Side-chain replacements in a nanobody against Methanolacinia acylphosphatase

The surface that the nanobody covered on the acylphosphatase from Methanolacinia consisted of an exposed β-strand edge, parts of the neighboring strand and one face of an adjacent helix. Acidic side chains lay on one side of the edge, and a small patch of isoleucine and leucine lay on the other. All structures and changes in binding described here were computed, not measured.

Target sequence: MAMAQDTDASGITEEQTPRLKTIEAYVTGKVQGVGFRACVRRIASQLSITGEVMNLEDGRVCIRASGDDIIIDKFLSSLQECPRAHIRDIDIYEKEPMDYEDFEIVRVY

Starting nanobody: QVQLVESGGGSVQAGGSLRLSCAASGRTSSLYAMAWFRQAPGKERENVAVINLILPRKYYAESVKGRFTISRDNAKNTVYLQMNSLKPEDTAVYYCAAARRPIGGLLPASSYDYWGQGTQVTVSS

Residues are numbered sequentially along each chain, not by an antibody scheme, and belong to the nanobody unless assigned to the target.

In the starting model, CDR2 and the framework after it paired with the strand edge, with P56, K58 and Y60 making backbone hydrogen bonds to target I90 and I92. R57 reached toward the helix, while E62 and K65 formed salt bridges with target K95 and E24, respectively. Each design was made from the best one so far, the incumbent, and compared with it.

(1) G104P replaced a CDR3 glycine that only grazed target D73. The replacement was predicted to be beneficial and was carried forward. Proline rested against target D73 and its backbone hydrogen-bonded to target K21. L106 also gained a backbone hydrogen bond to target E94, although R57 lost its bond to the backbone of target D73. The added side chain probably helped seat CDR3 against the surface.

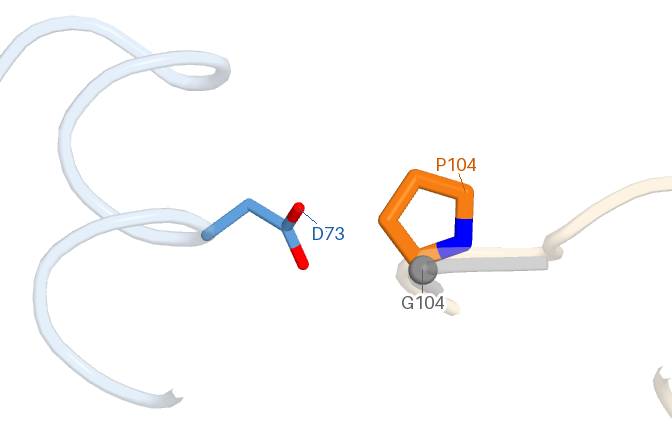
G104P beside target D73, with the old residue in gray, the new one in orange and the target in blue. Dashes in these pictures mark polar contacts in a single prediction; the description keeps to bonds found in a majority of the models.

(2) Y59L exchanged a CDR2 tyrosine that lay against target I92. Predicted affinity fell, and tyrosine stayed. Leucine still touched target I92, and L106 gained contact with target E94, so the contacts did not explain the loss.

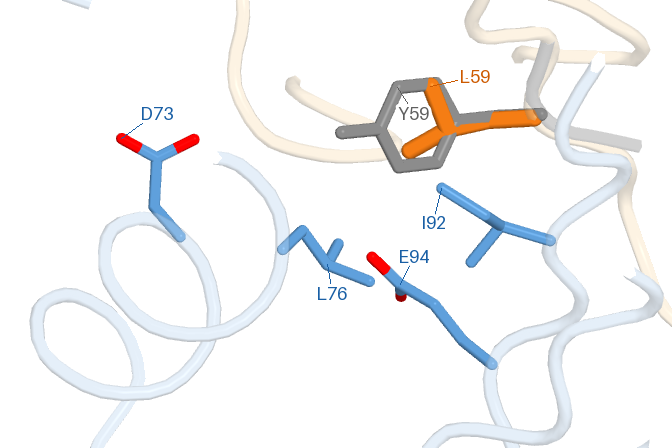
Y59L with target D73, L76, I92 and E94.

(3) K58R altered a CDR2 lysine that lay along target D89 and formed a salt bridge with it. The change was predicted to be neutral and was not adopted. Arginine preserved these contacts and the backbone pairing, and added a salt bridge to target D91. Exposed ion pairs compete with water, which may be why the second one added little.

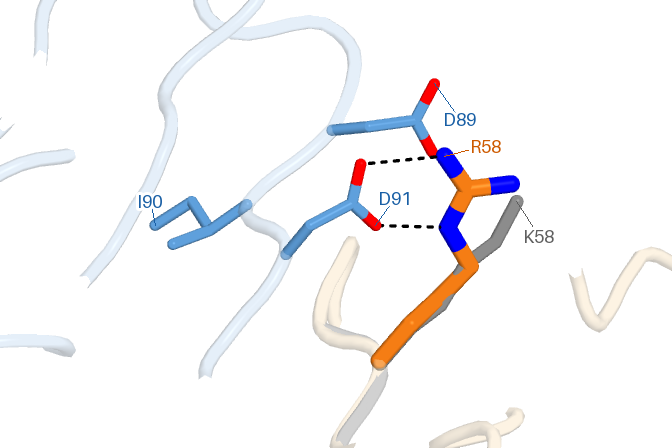
K58R with target D89, I90 and D91.

(4) K58R/G105Y combined the same replacement opposite target D89 with one at a CDR3 glycine that scarcely reached target E94. This design was expected to be a stronger binder and became the incumbent. R58 again bridged both aspartates, while Y105 lay against target K21 and E94 and hydrogen-bonded to the backbone of target D69. L106 lost its bond to target E94. Since K58R alone had been neutral, the gain probably came from the tyrosine or from the combination.

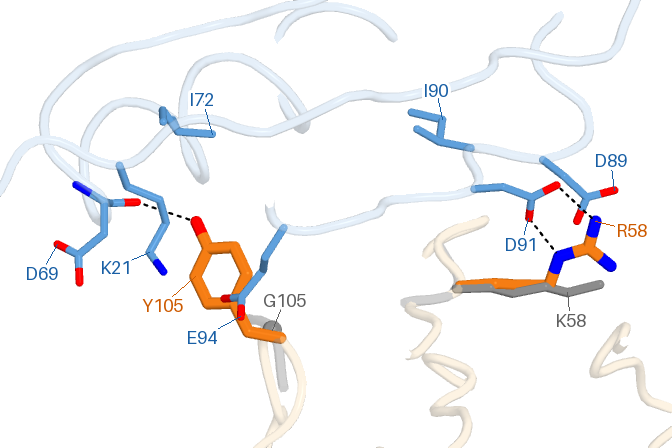
K58R/G105Y with target K21, D69, D89, D91 and E94.

(5) P104G removed the proline, which by now only brushed target D73. The reversion was expected to reduce affinity and was discarded. Glycine made no lasting contact, and Y105 lost its bond to the backbone of target D69. Even a lightly touching side chain here seemed to help position the loop, perhaps because glycine allows more backbone motion.

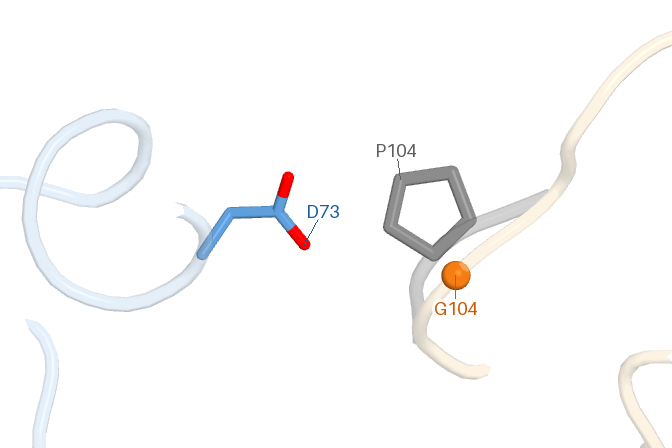
P104G beside target D73.

(6) Y59P put proline in place of the tyrosine touching target I92. It was predicted to be strongly deleterious, and the incumbent stood. No reliable model of the complex emerged. Position 59 lay between two residues bonded to the target backbone, and proline, with its constrained ring and missing amide hydrogen, plausibly distorted this strand.

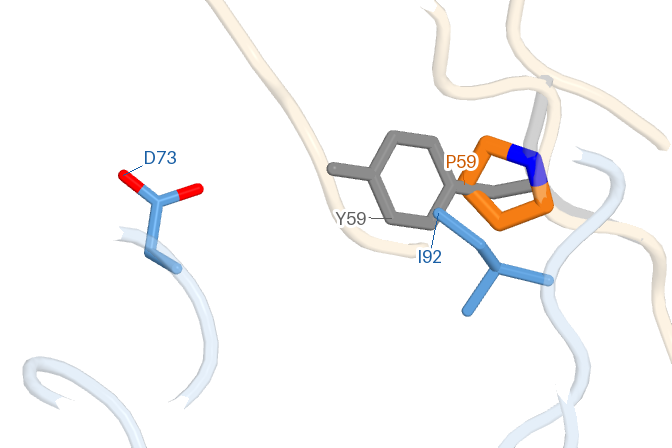
Y59P laid onto the incumbent's pose, with target D73 and I92.

(7) R57G removed a CDR2 side chain that formed a salt bridge with target D73, hydrogen-bonded to that residue's backbone and to target S77, and covered target L76 and I92. Predicted affinity fell sharply, and the design was dropped. Glycine only skimmed target D89 and I90. Neighboring residues found new contacts, but P56 lost its backbone bond to target I90, and R58 and Y60 lost packing against target D89 and D91, respectively. Emptying this position apparently loosened the strand pairing as well.

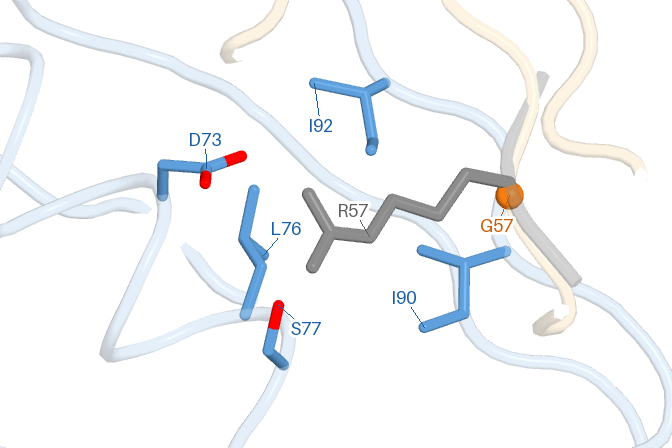
R57G with target D73, L76, S77, I90 and I92.

(8) R57P replaced the same arginine, which spanned the target's helix and strand edge. This replacement was predicted to be very harmful and was not kept. The nanobody could not be placed with confidence. Proline probably lacked the reach to cover the patch and may have strained the paired backbone.

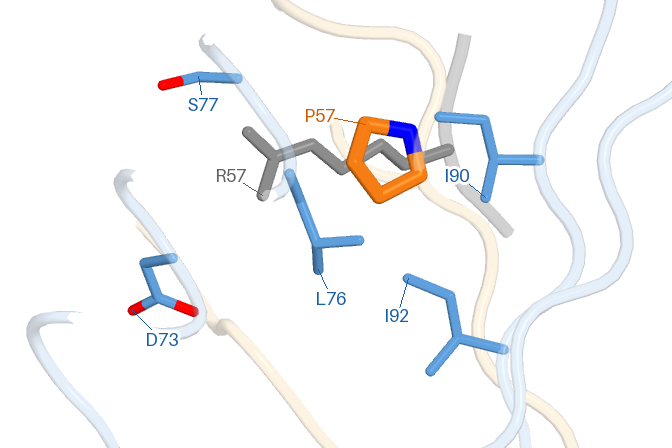
R57P with target D73, L76, S77, I90 and I92.

(9) Y105R exchanged the tyrosine that contacted target K21, E94 and the backbone of target D69. Predicted affinity was essentially unchanged, and the incumbent remained. Arginine formed a salt bridge with target D69 but came close to the positive charge of target K21. The attraction may have been offset by repulsion and lost packing.

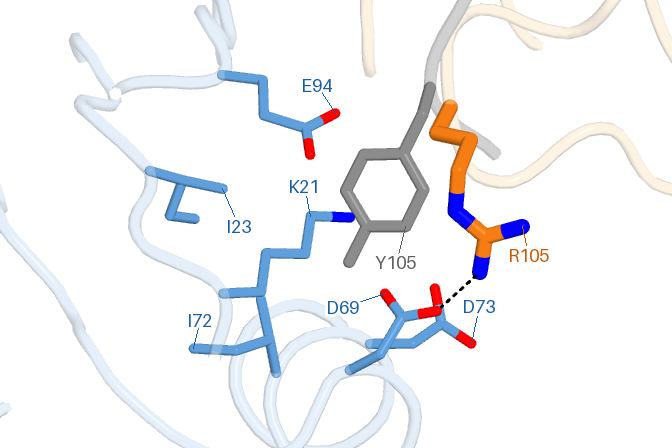
Y105R with target K21, D69, D73 and E94.

(10) Y59F/Y105I changed two tyrosines, the first against target I92 and the second against target K21 and E94. The design was expected to be a much weaker binder and was set aside. F59 touched target L76 and I92, while I105 touched target K21 and D69 without the former hydrogen bond. P104 gained packing against target D73, and R58 lost packing against target D89. This design alone could not apportion the loss between the replacements.

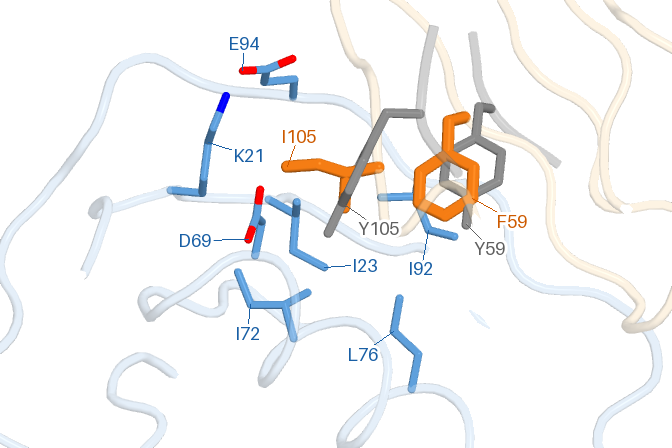
Y59F/Y105I with target K21, D69, L76, I92 and E94.

(11) Y59F by itself removed only the hydroxyl from the ring beside target I92. It was predicted to be deleterious, so tyrosine was retained. Phenylalanine still contacted target I92, leaving the hydroxyl's role unexplained. The loss was smaller than in design 10, suggesting that Y105I had contributed there.

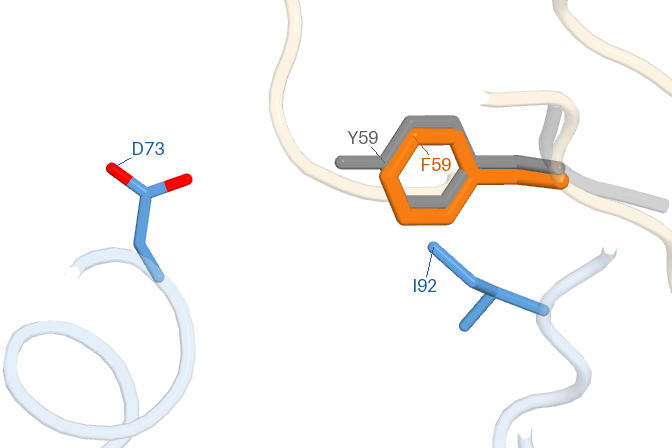
Y59F with target D73 and I92.

(12) P104R replaced the proline that lightly touched target D73. The change was predicted to be harmless but offered no clear gain, and proline stayed. Arginine lay against target D73 and formed a salt bridge with target D69. Y105 gained contact with target I23 and traded its bond to the backbone of target D69 for one to the side chain. These contacts may have compensated for losing proline's rigidity.

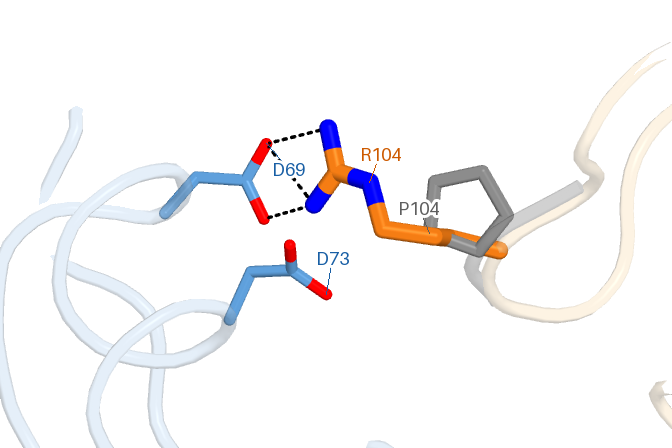
P104R with target D69 and D73.

(13) R57L substituted leucine for the arginine that bonded to target D73 and S77 and lay across target L76 and I92. Predicted affinity rose, and this design became the incumbent. Leucine gave up the polar bonds and nestled against target I90 and I92. L55 gained contact with target S77, and Y105 gained packing and a hydrogen bond with target D73. Covering the isoleucines with a nonpolar side chain was apparently worth more than arginine's polar network.

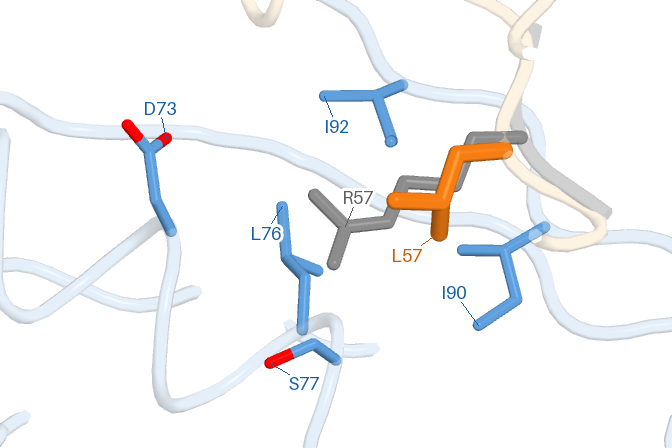
R57L with target D73, L76, S77, I90 and I92.

(14) Y105G removed a ring that now touched target K21 and D73 and hydrogen-bonded to target D73 and the backbone of target D69. The replacement was expected to enhance affinity and was carried forward. Glycine made no persistent contact, so the contacts offered no explanation. Set beside design 4, the result suggested that the tyrosine's value depended on its surroundings, which R57L had since altered.

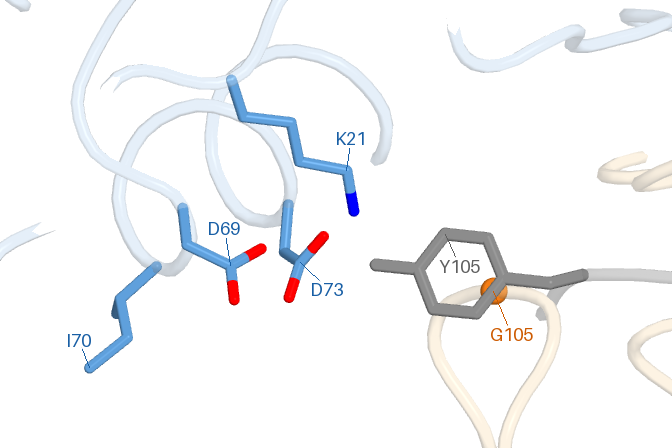
Y105G with target K21, D69, I70 and D73.

(15) P56G/L57Q changed a CDR2 proline that touched target Q80 and bonded to the backbone of target I90, together with the leucine on target I90 and I92. The pair was predicted to be highly deleterious and was rejected. Q57 still reached both isoleucines, but G56 lost the proline's contacts and merely grazed target I90. A looser backbone and a polar amide on a nonpolar patch could each have contributed, but neither replacement was tried alone.

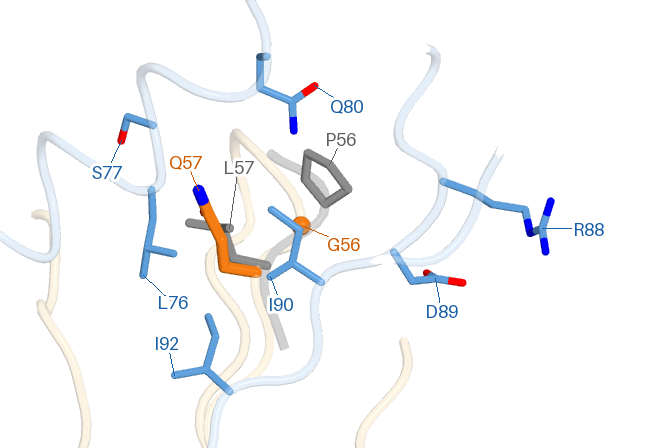
P56G/L57Q with target L76, Q80, I90 and I92.

(16) R58T replaced the arginine that bridged target D89 and D91 and paired through its backbone with target I90 and I92. Predicted affinity fell steeply, and arginine stayed. No dependable binding arrangement was found. Short and uncharged, threonine presumably could not complement the aspartates as lysine and arginine had.

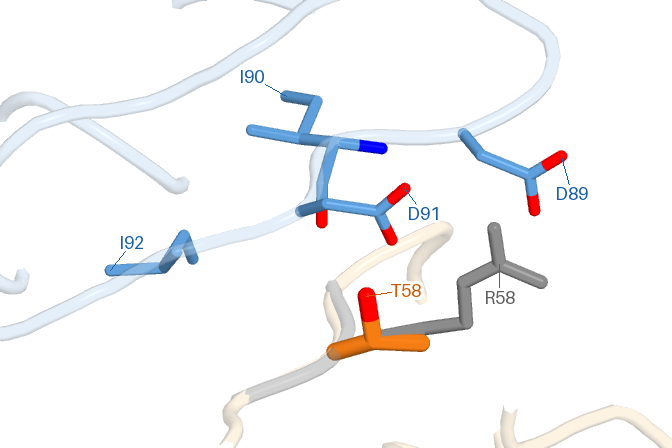
R58T laid onto the incumbent's pose, with target D89, I90, D91 and I92.

(17) L57I exchanged the leucine on target I90 and I92 for its isomer. The design was expected to be a weaker binder, and leucine was kept. Isoleucine retained contact with target I90 but not with target I92. Its branch point, closer to the backbone, probably fitted the patch less well despite similar hydrophobicity.

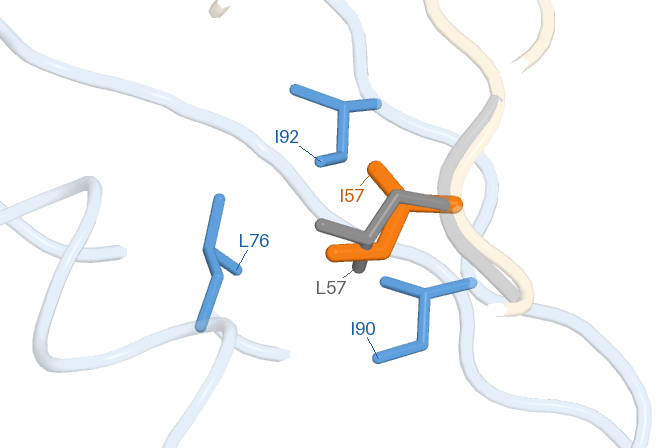
L57I with target L76, I90 and I92.

(18) R58I placed a nonpolar residue where arginine had bridged target D89 and D91. It was expected to reduce affinity greatly and was not adopted. Isoleucine kept the backbone bonds and the packing against target D89, and L57 gained contact with target L76, but both salt bridges disappeared. With the strand pairing intact, the missing positive charge was the likeliest cause.

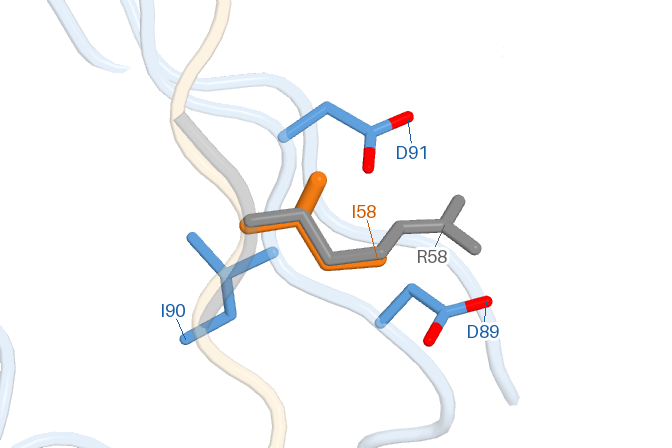
R58I with target D89, I90 and D91.

(19) L57N introduced an amide in place of the leucine covering target I90 and I92. The replacement was predicted to be harmful, and the incumbent stood. Asparagine touched only target I92, although P56 gained contacts with target I87, D89 and I90. Those gains apparently did not repay the loss of nonpolar cover.

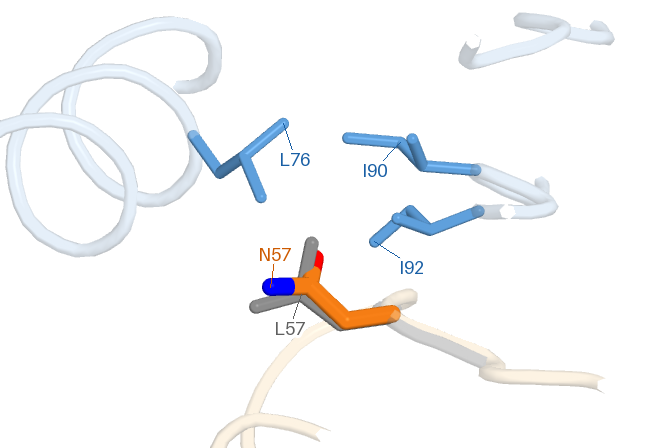
L57N with target L76, I90 and I92.

The best design overall was design 14, which differed from the start by R57L/K58R/G104P, position 105 having returned to glycine. Its interface was modelled with confidence, and it was expected to be a much stronger binder than the starting nanobody.

Final nanobody: QVQLVESGGGSVQAGGSLRLSCAASGRTSSLYAMAWFRQAPGKERENVAVINLILPLRYYAESVKGRFTISRDNAKNTVYLQMNSLKPEDTAVYYCAAARRPIPGLLPASSYDYWGQGTQVTVSS

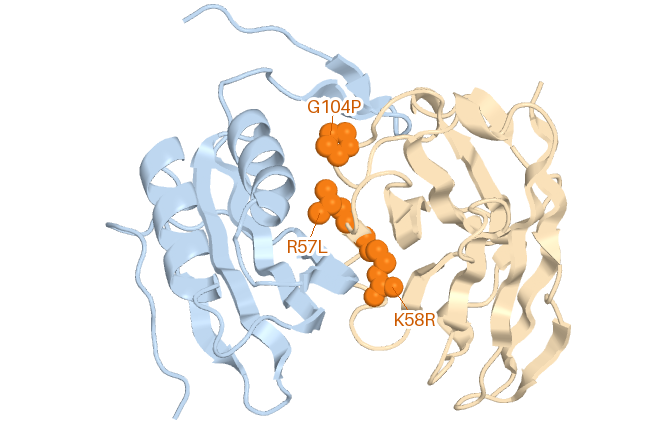
The whole final complex, with the target in pale blue, the nanobody in pale orange and the side chains that differ from the start as orange spheres.

The predictions favored a binder that paired residues 56 to 60 with the target backbone at I90 and I92 and matched the chemistry on each side of that strand. On the nonpolar side, leucine was preferred at position 57, ahead of arginine, isoleucine and asparagine, and tyrosine at position 59, ahead of phenylalanine and leucine. On the acidic side, position 58 called for a positive charge facing target D89 and D91, with lysine and arginine about equal when compared directly. P56 contributed backbone pairing and contact with target Q80. Y60, E62 and K65 extended the interface, although no replacements tested them.

In CDR3, the predictions favored proline or arginine over glycine at position 104, near target D73, and position 105 needed no side chain once L57 was present. They weighed most heavily against proline at 57 or 59, glycine at 57, uncharged threonine or isoleucine at 58, and the pairs P56G/L57Q and Y59F/Y105I.